Redesigning a nanobody against a SWIM-type domain protein

The target was a SWIM-type domain-containing protein from the Pentapetalae, a large group of flowering plants, and the sequence used may represent just one domain. Its binding site lay across several helices and adjoining loops, where a hydrophobic patch was bordered by polar and charged residues.

Target sequence: MSATSLVAETVWKSVESTRSVTQHQLSILHFLYGKNFERATKIVDQRGVKRISADPSGRYIFQVVGESRTKEDYYCFAENYCACYSFFYDIVNRREQLCCKHQLAARLAASLEACVEVKVTDEQLAQLLSKL

Starting nanobody (VHH): QVQLQESGGGLVQPGSSLRLSCAASGFLFSGFGMHWVRQAPGKGPEWVSSIAARKDTTNYATSVKGRFSISRDNPSKTLYLQMNSLRPEDSAVYYCARGRTSSSSSSLSDIDYRGQGTQVTVSS

Predicted complex (target, then binder):
Amino acid sequence: MSATSLVAETVWKSVESTRSVTQHQLSILHFLYGKNFERATKIVDQRGVKRISADPSGRYIFQVVGESRTKEDYYCFAENYCACYSFFYDIVNRREQLCCKHQLAARLAASLEACVEVKVTDEQLAQLLSKL
Amino acid sequence: QVQLQESGGGLVQPGSSLRLSCAASGFLFSGFGMHWVRQAPGKGPEWVSSIAARKDTTNYATSVKGRFSISRDNPSKTLYLQMNSLRPEDSAVYYCARGRTSSSSSSLSDIDYRGQGTQVTVSS
């Protein structure tokens, strides 16, 4: 784990444990992630992060709205991992090391309890995942 | 950059109502508690009201409790103050202000940014 990644995780753990964020923490995250973090904050303010939780398993995935007018949605399996629907293999194959704006938005919204919460059945979640 | 723009002030008679609005931009609005502060000419600033980022906690100065109501709409990045039963002593410039954290407090020391203000004048 790089020094940059360690600094980022230290800040994230603090935000997650307190369920709050300070300007100083936001400045650090903005420095580390650049415009992707700025874009993520806009997504969070617009309530663009849904946490889709399945009953009875408790499994969940994040659905994050795209910034474009095409209304393309992006799915993240956990706060620190993203399976972008149309670009999943391109991101993995190109070995992009930094988080995309969707991963950042999901993690930020979850840590601040700012997600739109959506409950589904395990069958419905499996159906959704089969299309990824 | 943080921007806070108040509107909705005016000249009204005692007993009237006004609704102030504050448009916010340049920061994660849903991550911060928000405040209203007022200042009459020649006097120090007076904290009026606060609301937490998640809208679950509101606080009011005793001088306005029961008459004023603070609210926010995070998607539109807008803070509101509904002011009812206005009195001449409510006359002041009203400022929208951002708190340092997501919580709400009843203290001026929690504030790190404020707007330009909107004038409220209550006179017969």
């Amino acid at each position: 784990m790089s020094a940059t990644s360690l600094v980022a995780e230290t800040v994230w753990k603090s935000v997650e444990s307190t369920r709050s964020v300070t300007q100083h923490q936001l400045s650090i995250l903005h420095f580390l992630y650049g415009k992707n973090f700025e874009r993520a904050t806009k997504i969070v303010d617009q309530r663009g992060v849904k946490r889709i939780s399945a009953d009875p398993s408790g499994r969940y995935i994040f659905q994050v709205v795209g910034e474009s007018r095409t209304k393309e949605d992006y799915y993240c399996f956990a706060e620190n991992y993203c399976a972008c629907y149309s670009f999943f293999y391109d991101i993995v194959n190109r070995r992009e090391q930094l988080c995309c704006k969707h991963q950042l938005a999901a993690r930020l919204a979850a840590s601040l309890e700012a997600c739109v919460e959506v409950k589904v059945t395990d069958e419905q979640l499996a159906q959704l995942l089969s299309k990824l | 950059q943080v921007q806070l723009q108040e509107s909705g002030g005016g000249l009204v008679q005692p007993g009237s109502s006004l609704r102030l609005s504050c448009a916010a931009s340049g920061f994660l609005f849903s991550g911060f508690g928000m405040h209203w502060v007022r200042q009459a000419p020649g006097k120090g600033p007076e904290w009026v009201s606060s609301i937490a980022a998640r809208k679950d906690t509101t606080n009011y100065a005793t001088s306005v409790k029961g008459r004023f109501s603070i609210s926010r709409d995070n998607p539109s990045k807008t803070l509101y103050l509904q002011m009812n039963s206005l009195r001449p002593e409510d006359s002041a410039v009203y400022y929208c202000a951002r708190g340092r954290t997501s919580s709400s407090s009843s203290s001026l020391s929690d504030i790190d940014y404020r707007g330009q203000g909107t004038q409220v004048t209550v006179s017969s």

Residues are numbered sequentially along each chain, without an antibody numbering scheme. Every verdict on binding came from a prediction of the interface, so structures and outcomes alike were computed rather than measured.

At the start, the binder's CDR1 loop laid Leu28 and Phe32 against the target, while Phe29, Ser30 and the framework's Lys77 engaged target Asp45. Arg54 in CDR2 paired with target Glu113, and Arg98 in CDR3 hydrogen-bonded to target Gln23. Each candidate was made from, and compared with, the best design so far, called the parent sequence.

The first candidate changed binder Leu28 to Ile and Arg54 to Ile. The leucine had rested against target Leu26, Thr41 and Val44, and the arginine had formed a salt bridge with Glu113. It scored far below the parent sequence, with no reliable binding pose. Losing the charge pair or adding a branch near the backbone at position 28 could each have been responsible.

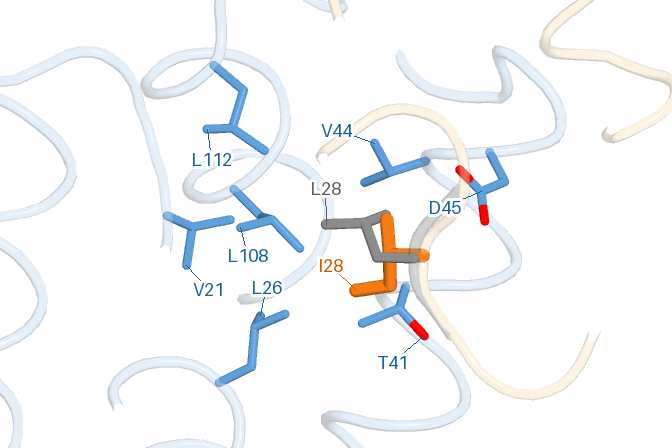
Leu28 to Ile is overlaid on the parent's pose, with the old side chain gray, the new one orange, and target residues including Leu26, Thr41 and Val44 blue. In every panel, a dashed line is a polar contact in that particular model; the text follows the consensus of the predictions, so the two can differ.

Next came Leu28 to His with Thr101 to Asn, altering the same hydrophobic contact and a CDR3 residue that had grazed target Val21. The pair was predicted to destabilize the complex severely, and the binder could not be placed with confidence. A polar histidine probably suited the greasy patch poorly, although it was not tested alone.

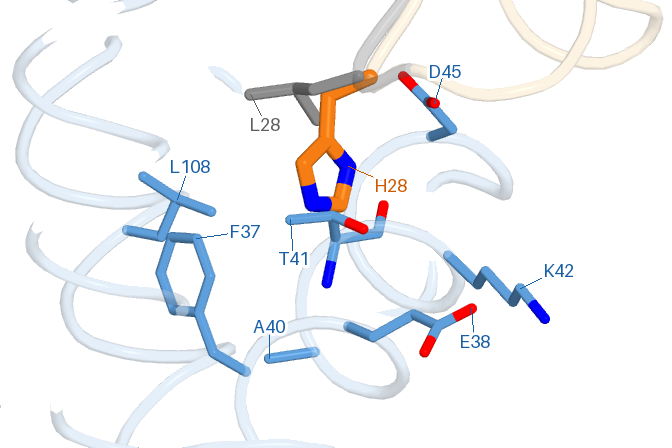
Leu28 to His is overlaid on the parent's pose near target Phe37, Thr41 and Leu108.

Phe29 to Trp enlarged a binder residue that had hydrogen-bonded to target Asp45 through its backbone. This substitution was expected to enhance affinity, and the candidate became the parent sequence. The backbone bond persisted, while one between framework Pro75 and target Gln46 disappeared, so the contacts did not explain the gain.

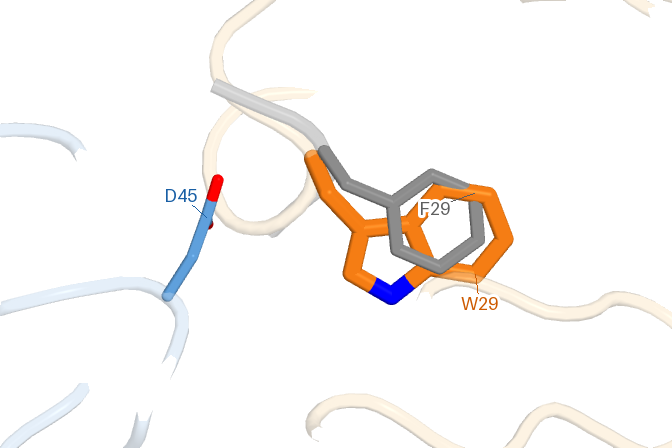
Phe29 to Trp is shown beside target Asp45.

Another candidate combined Phe27 to Asn with Arg54 to Asn. Phe27 in CDR1 had only brushed target Asp45, whereas Arg54 had both leaned on Glu113 and paired with its charge. The result scored far below the parent and had no dependable pose. Asparagine could not preserve the salt bridge, and removing the aromatic ring may also have disturbed CDR1.

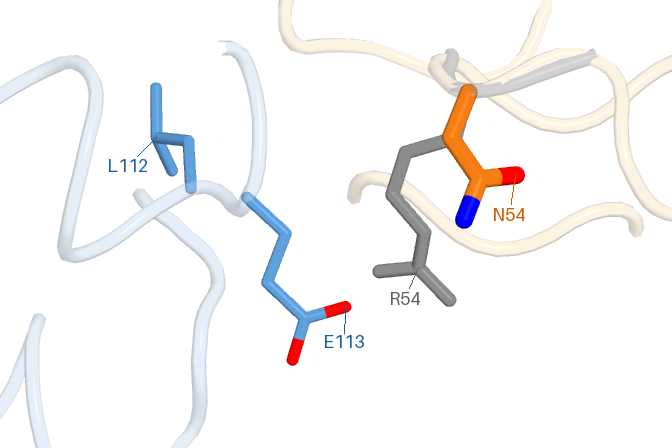
Arg54 to Asn is overlaid on the parent's pose near target Leu112 and Glu113.

Leu28 to Trp was tried alone, replacing a side chain that in this parent sat against target Leu26, Thr41 and Leu108. It was expected to reduce affinity sharply. No convincing complex emerged, which suggested that hydrophobicity was not enough and that the double ring was too bulky for the space.

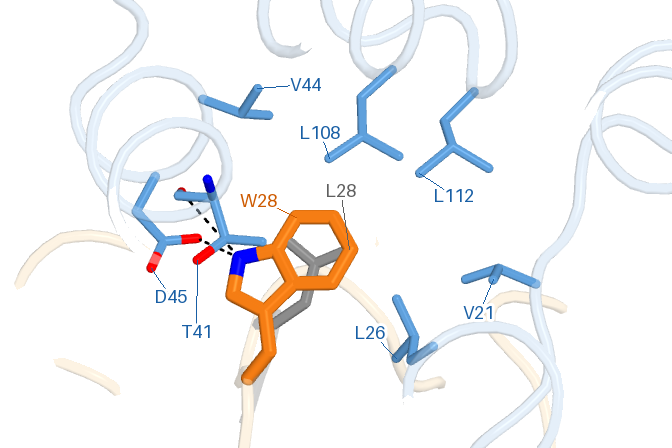
Leu28 to Trp is shown among target Leu26, Thr41, Val44 and Leu108.

In CDR3, Arg100 to Lys altered a residue in faint contact with target Val21 and Thr22. The candidate scored about level with the parent sequence, which was retained. Lysine made the same light contacts, so arginine's particular head group seemed to add little there.

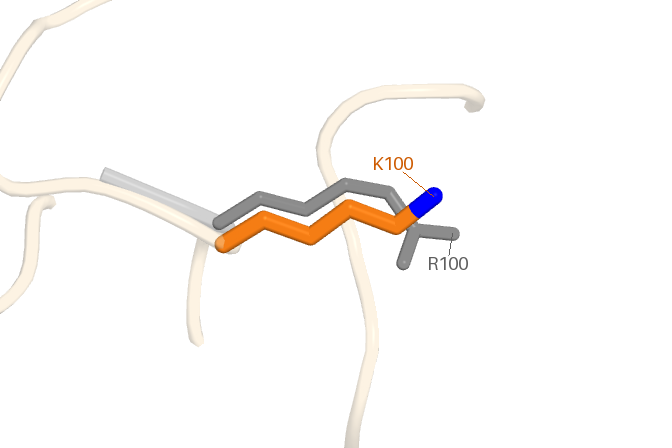
Arg100 to Lys is shown with no target residue near enough to draw.

Arg100 to His changed that same peripheral residue. It scored below the parent. Histidine still skimmed target Val21 but no longer reached Thr22. Taken with the lysine result, this hinted that length or positive charge mattered, though such slight contacts made a thin explanation.

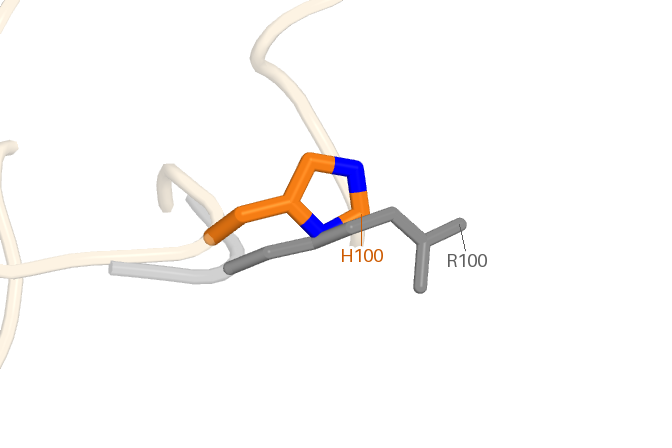
Arg100 to His is shown with no target residue near enough to draw.

Gly31 to Tyr was then paired with Arg100 to Asn. The CDR1 glycine had lain just within reach of target Val21 and Leu112, and the arginine of Val21 and Thr22. Together they were predicted to destabilize the complex greatly, leaving its geometry uncertain. A ring in place of glycine may have crowded the interface, and the shorter, neutral residue at 100 may have added to the cost.

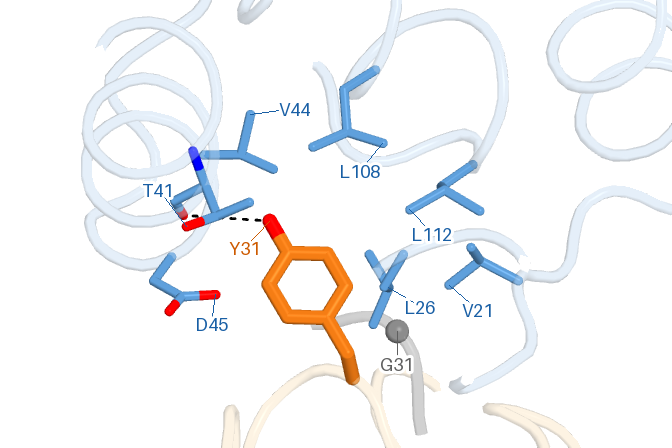
Gly31 to Tyr is shown near target Val21, Leu26 and Leu112.

Leu28 to Asn and Arg54 to Gln put amides where the binder had met the hydrophobic patch and target Glu113. This candidate scored far below the parent, without a trustworthy pose. The likely reason was that it gave up nonpolar packing and a charge pair at once.

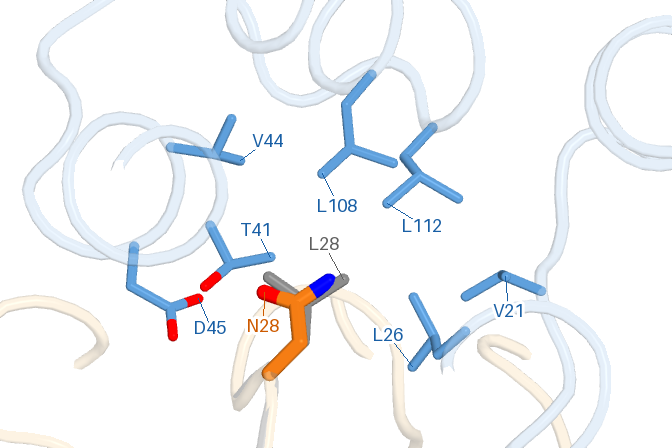
Leu28 to Asn is overlaid on the parent's pose near target Leu26, Thr41 and Leu108.

The following candidate carried Trp29 to Phe and Ser102 to Gly. The tryptophan's backbone had bonded to target Asp45, and the CDR3 serine had lightly touched Arg19 and Ser20. The combination was expected to reduce affinity. Phe29 kept the backbone bond, but Gly102 had no lasting contact with the target. Undoing the earlier gain, loosening CDR3, or both could account for the decline.

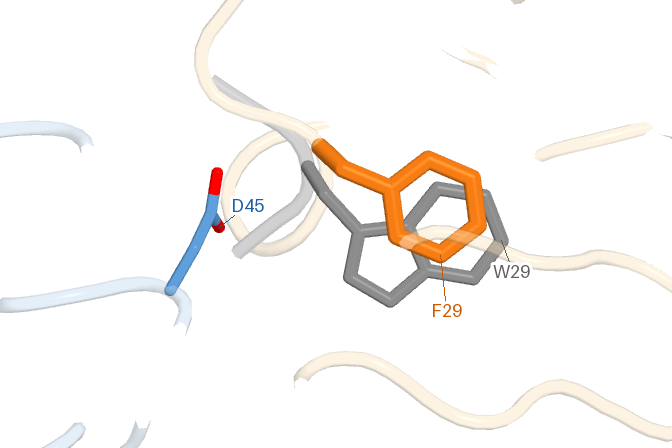
Trp29 to Phe is shown beside target Asp45.

Trp29 to Asp changed only the residue whose backbone bonded to target Asp45. The prediction was a strongly destabilized complex with no well-defined pose. A negative charge so near Asp45 may have been repelled, or the loop may have needed an aromatic side chain to hold its shape.

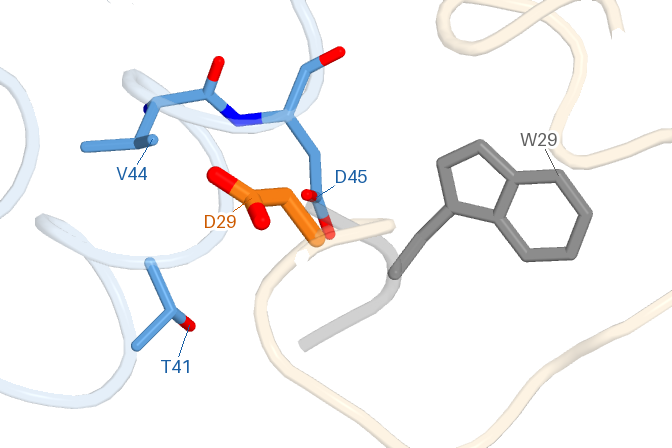
Trp29 to Asp is overlaid on the parent's pose near target Thr41, Val44 and Asp45.

Ser102 to Ala removed a hydroxyl from the binder residue that skirted target Arg19 and Ser20. Predicted affinity was essentially unchanged, and the parent stayed. Alanine settled against Ser20, suggesting that the hydroxyl was dispensable in this version of the loop.

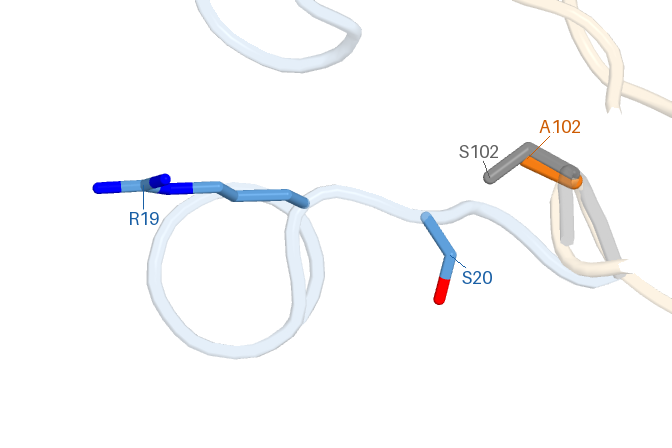
Ser102 to Ala is shown beside target Arg19 and Ser20.

Phe32 to Leu came with Arg54 to Ser. The binder's phenylalanine had covered target Gln23 and Leu26, while the arginine held Glu113. The candidate scored far below the parent and could not be positioned reliably. Both a flat packing surface and a salt bridge were removed, and either loss might have been decisive.

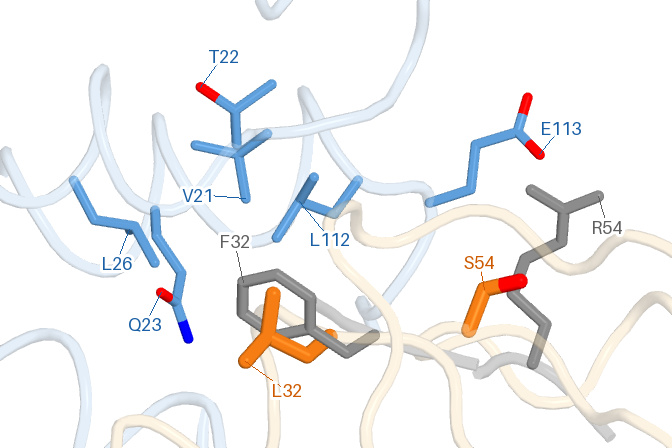
Phe32 to Leu and Arg54 to Ser are shown with target Gln23, Leu26 and Glu113.

Leu28 to Phe was combined with Ser103 to Arg. The leucine had contacted target Leu26, Thr41 and Leu108, while the CDR3 serine had no consistent partner. These substitutions were predicted to stabilize the complex, and both entered the parent sequence. Phe28 kept the leucine's contacts and added Val44, Asp45 and Leu112. Arg103 reached target Ser20 and hydrogen-bonded to the backbone of Thr18. A single ring plausibly filled the patch better than leucine without tryptophan's bulk, but the credit could not be divided between the substitutions.

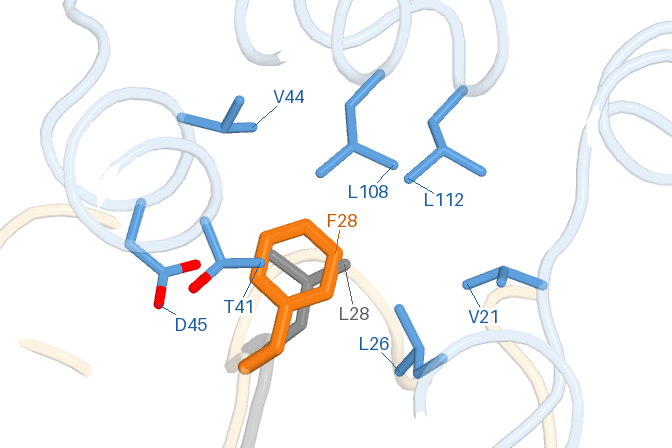
Leu28 to Phe is shown among target Leu26, Thr41, Val44, Asp45, Leu108 and Leu112.

Gly31 to Tyr and Arg100 to Asn were then tried on this new parent, where the glycine grazed target Val21 and the arginine brushed Val21, Thr22 and Gln23. Once again the pair was expected to reduce affinity greatly, and no credible pose was found. The changes at 28 and 103 had apparently done nothing to accommodate it.

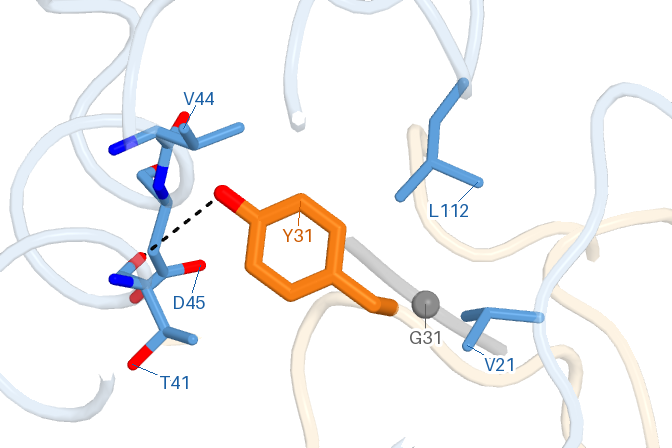
Gly31 to Tyr is shown near target Val21, Val44 and Leu112.

Phe28 to Val replaced the binder ring that spanned the patch from target Leu26 to Leu112. On its own, it scored far below the parent, with the binding mode unresolved. Valine was probably too short to reach across the surface that leucine and phenylalanine had covered.

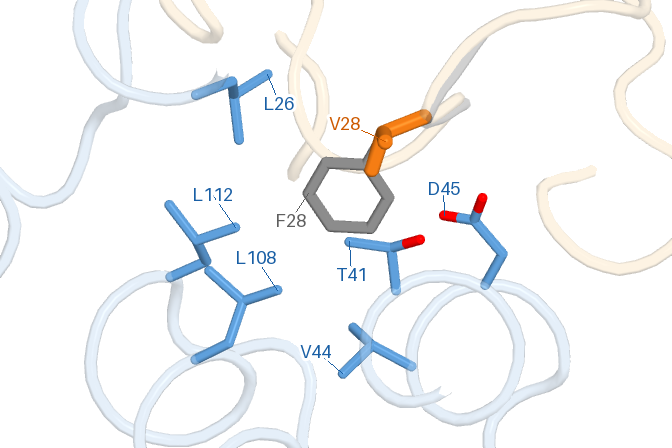
Phe28 to Val is shown among target Leu26, Thr41, Val44 and Leu108.

Phe28 to Leu with Gly31 to Trp returned the original residue to that patch and enlarged the glycine next to target Val21. A large destabilization was predicted, and the pose became uncertain. Since leucine had been workable earlier, suspicion fell mainly on crowding by tryptophan, although no candidate isolated it.

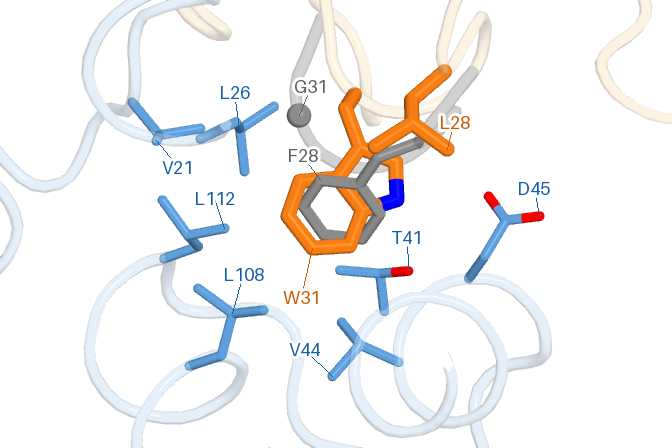
Phe28 to Leu and Gly31 to Trp are shown near target Val21, Leu26, Val44 and Leu112.

Trp29 to Phe was also tried with Thr101 to Asp. The tryptophan had made its backbone bond to target Asp45, and the threonine had only glanced off Val21 and Thr22. This candidate scored above the parent, and both substitutions were kept. Phe29 preserved the bond, and Asp101 nestled against Thr22. Binder Ser30 now packed against Asp45, while Ser102 gained backbone hydrogen bonds to target Ser20 and Val21. Because Trp29 to Phe had earlier been part of a losing pair, the aspartate may have helped by seating CDR3 along the target loop, though the parent had also changed in between.

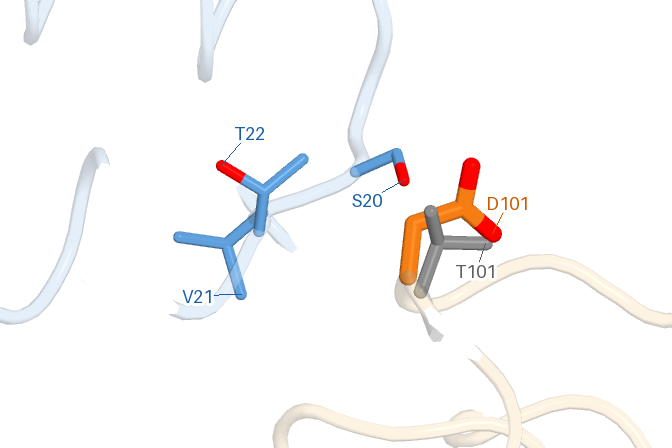
Thr101 to Asp is shown beside target Ser20, Val21 and Thr22.

That candidate was the best overall, scoring far above the starting nanobody with a confidently predicted interface. Its net substitutions were Leu28 to Phe, Thr101 to Asp and Ser103 to Arg, as position 29 had returned to phenylalanine.

Final sequence: QVQLQESGGGLVQPGSSLRLSCAASGFFFSGFGMHWVRQAPGKGPEWVSSIAARKDTTNYATSVKGRFSISRDNPSKTLYLQMNSLRPEDSAVYYCARGRDSRSSSSLSDIDYRGQGTQVTVSS

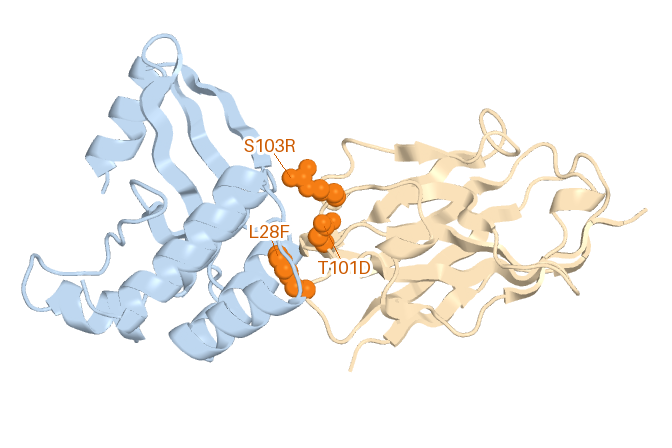
The final complex is shown with the target pale blue, the binder pale orange, and side chains that differ from the start as orange spheres.

The predictions favored a binder anchored by a well-fitted hydrophobic side chain at position 28, facing target Leu26, Thr41, Val44, Leu108 and Leu112. Phenylalanine featured in the best designs and leucine was workable. Valine and tryptophan each fared badly alone, as did pairs containing isoleucine, histidine or asparagine there. Around this anchor, the favored designs kept an aromatic residue at 29, glycine at 31, and Phe32 against target Gln23 and Leu26. They held target Asp45 with the CDR1 backbone, Ser30 and the positive charge of Lys77.

Farther out, the predictions favored keeping Arg54 opposite target Glu113, with Arg98 bonded to Gln23 and a long, basic residue at 100. In the best design, Asp101, Ser102 and Arg103 lay along the target loop from Ser20 to Thr22, secured partly by backbone hydrogen bonds. The models argued against an acid at 29, bulky rings at 31 and removal of the charge at 54, though the latter two were only ever tested alongside other substitutions.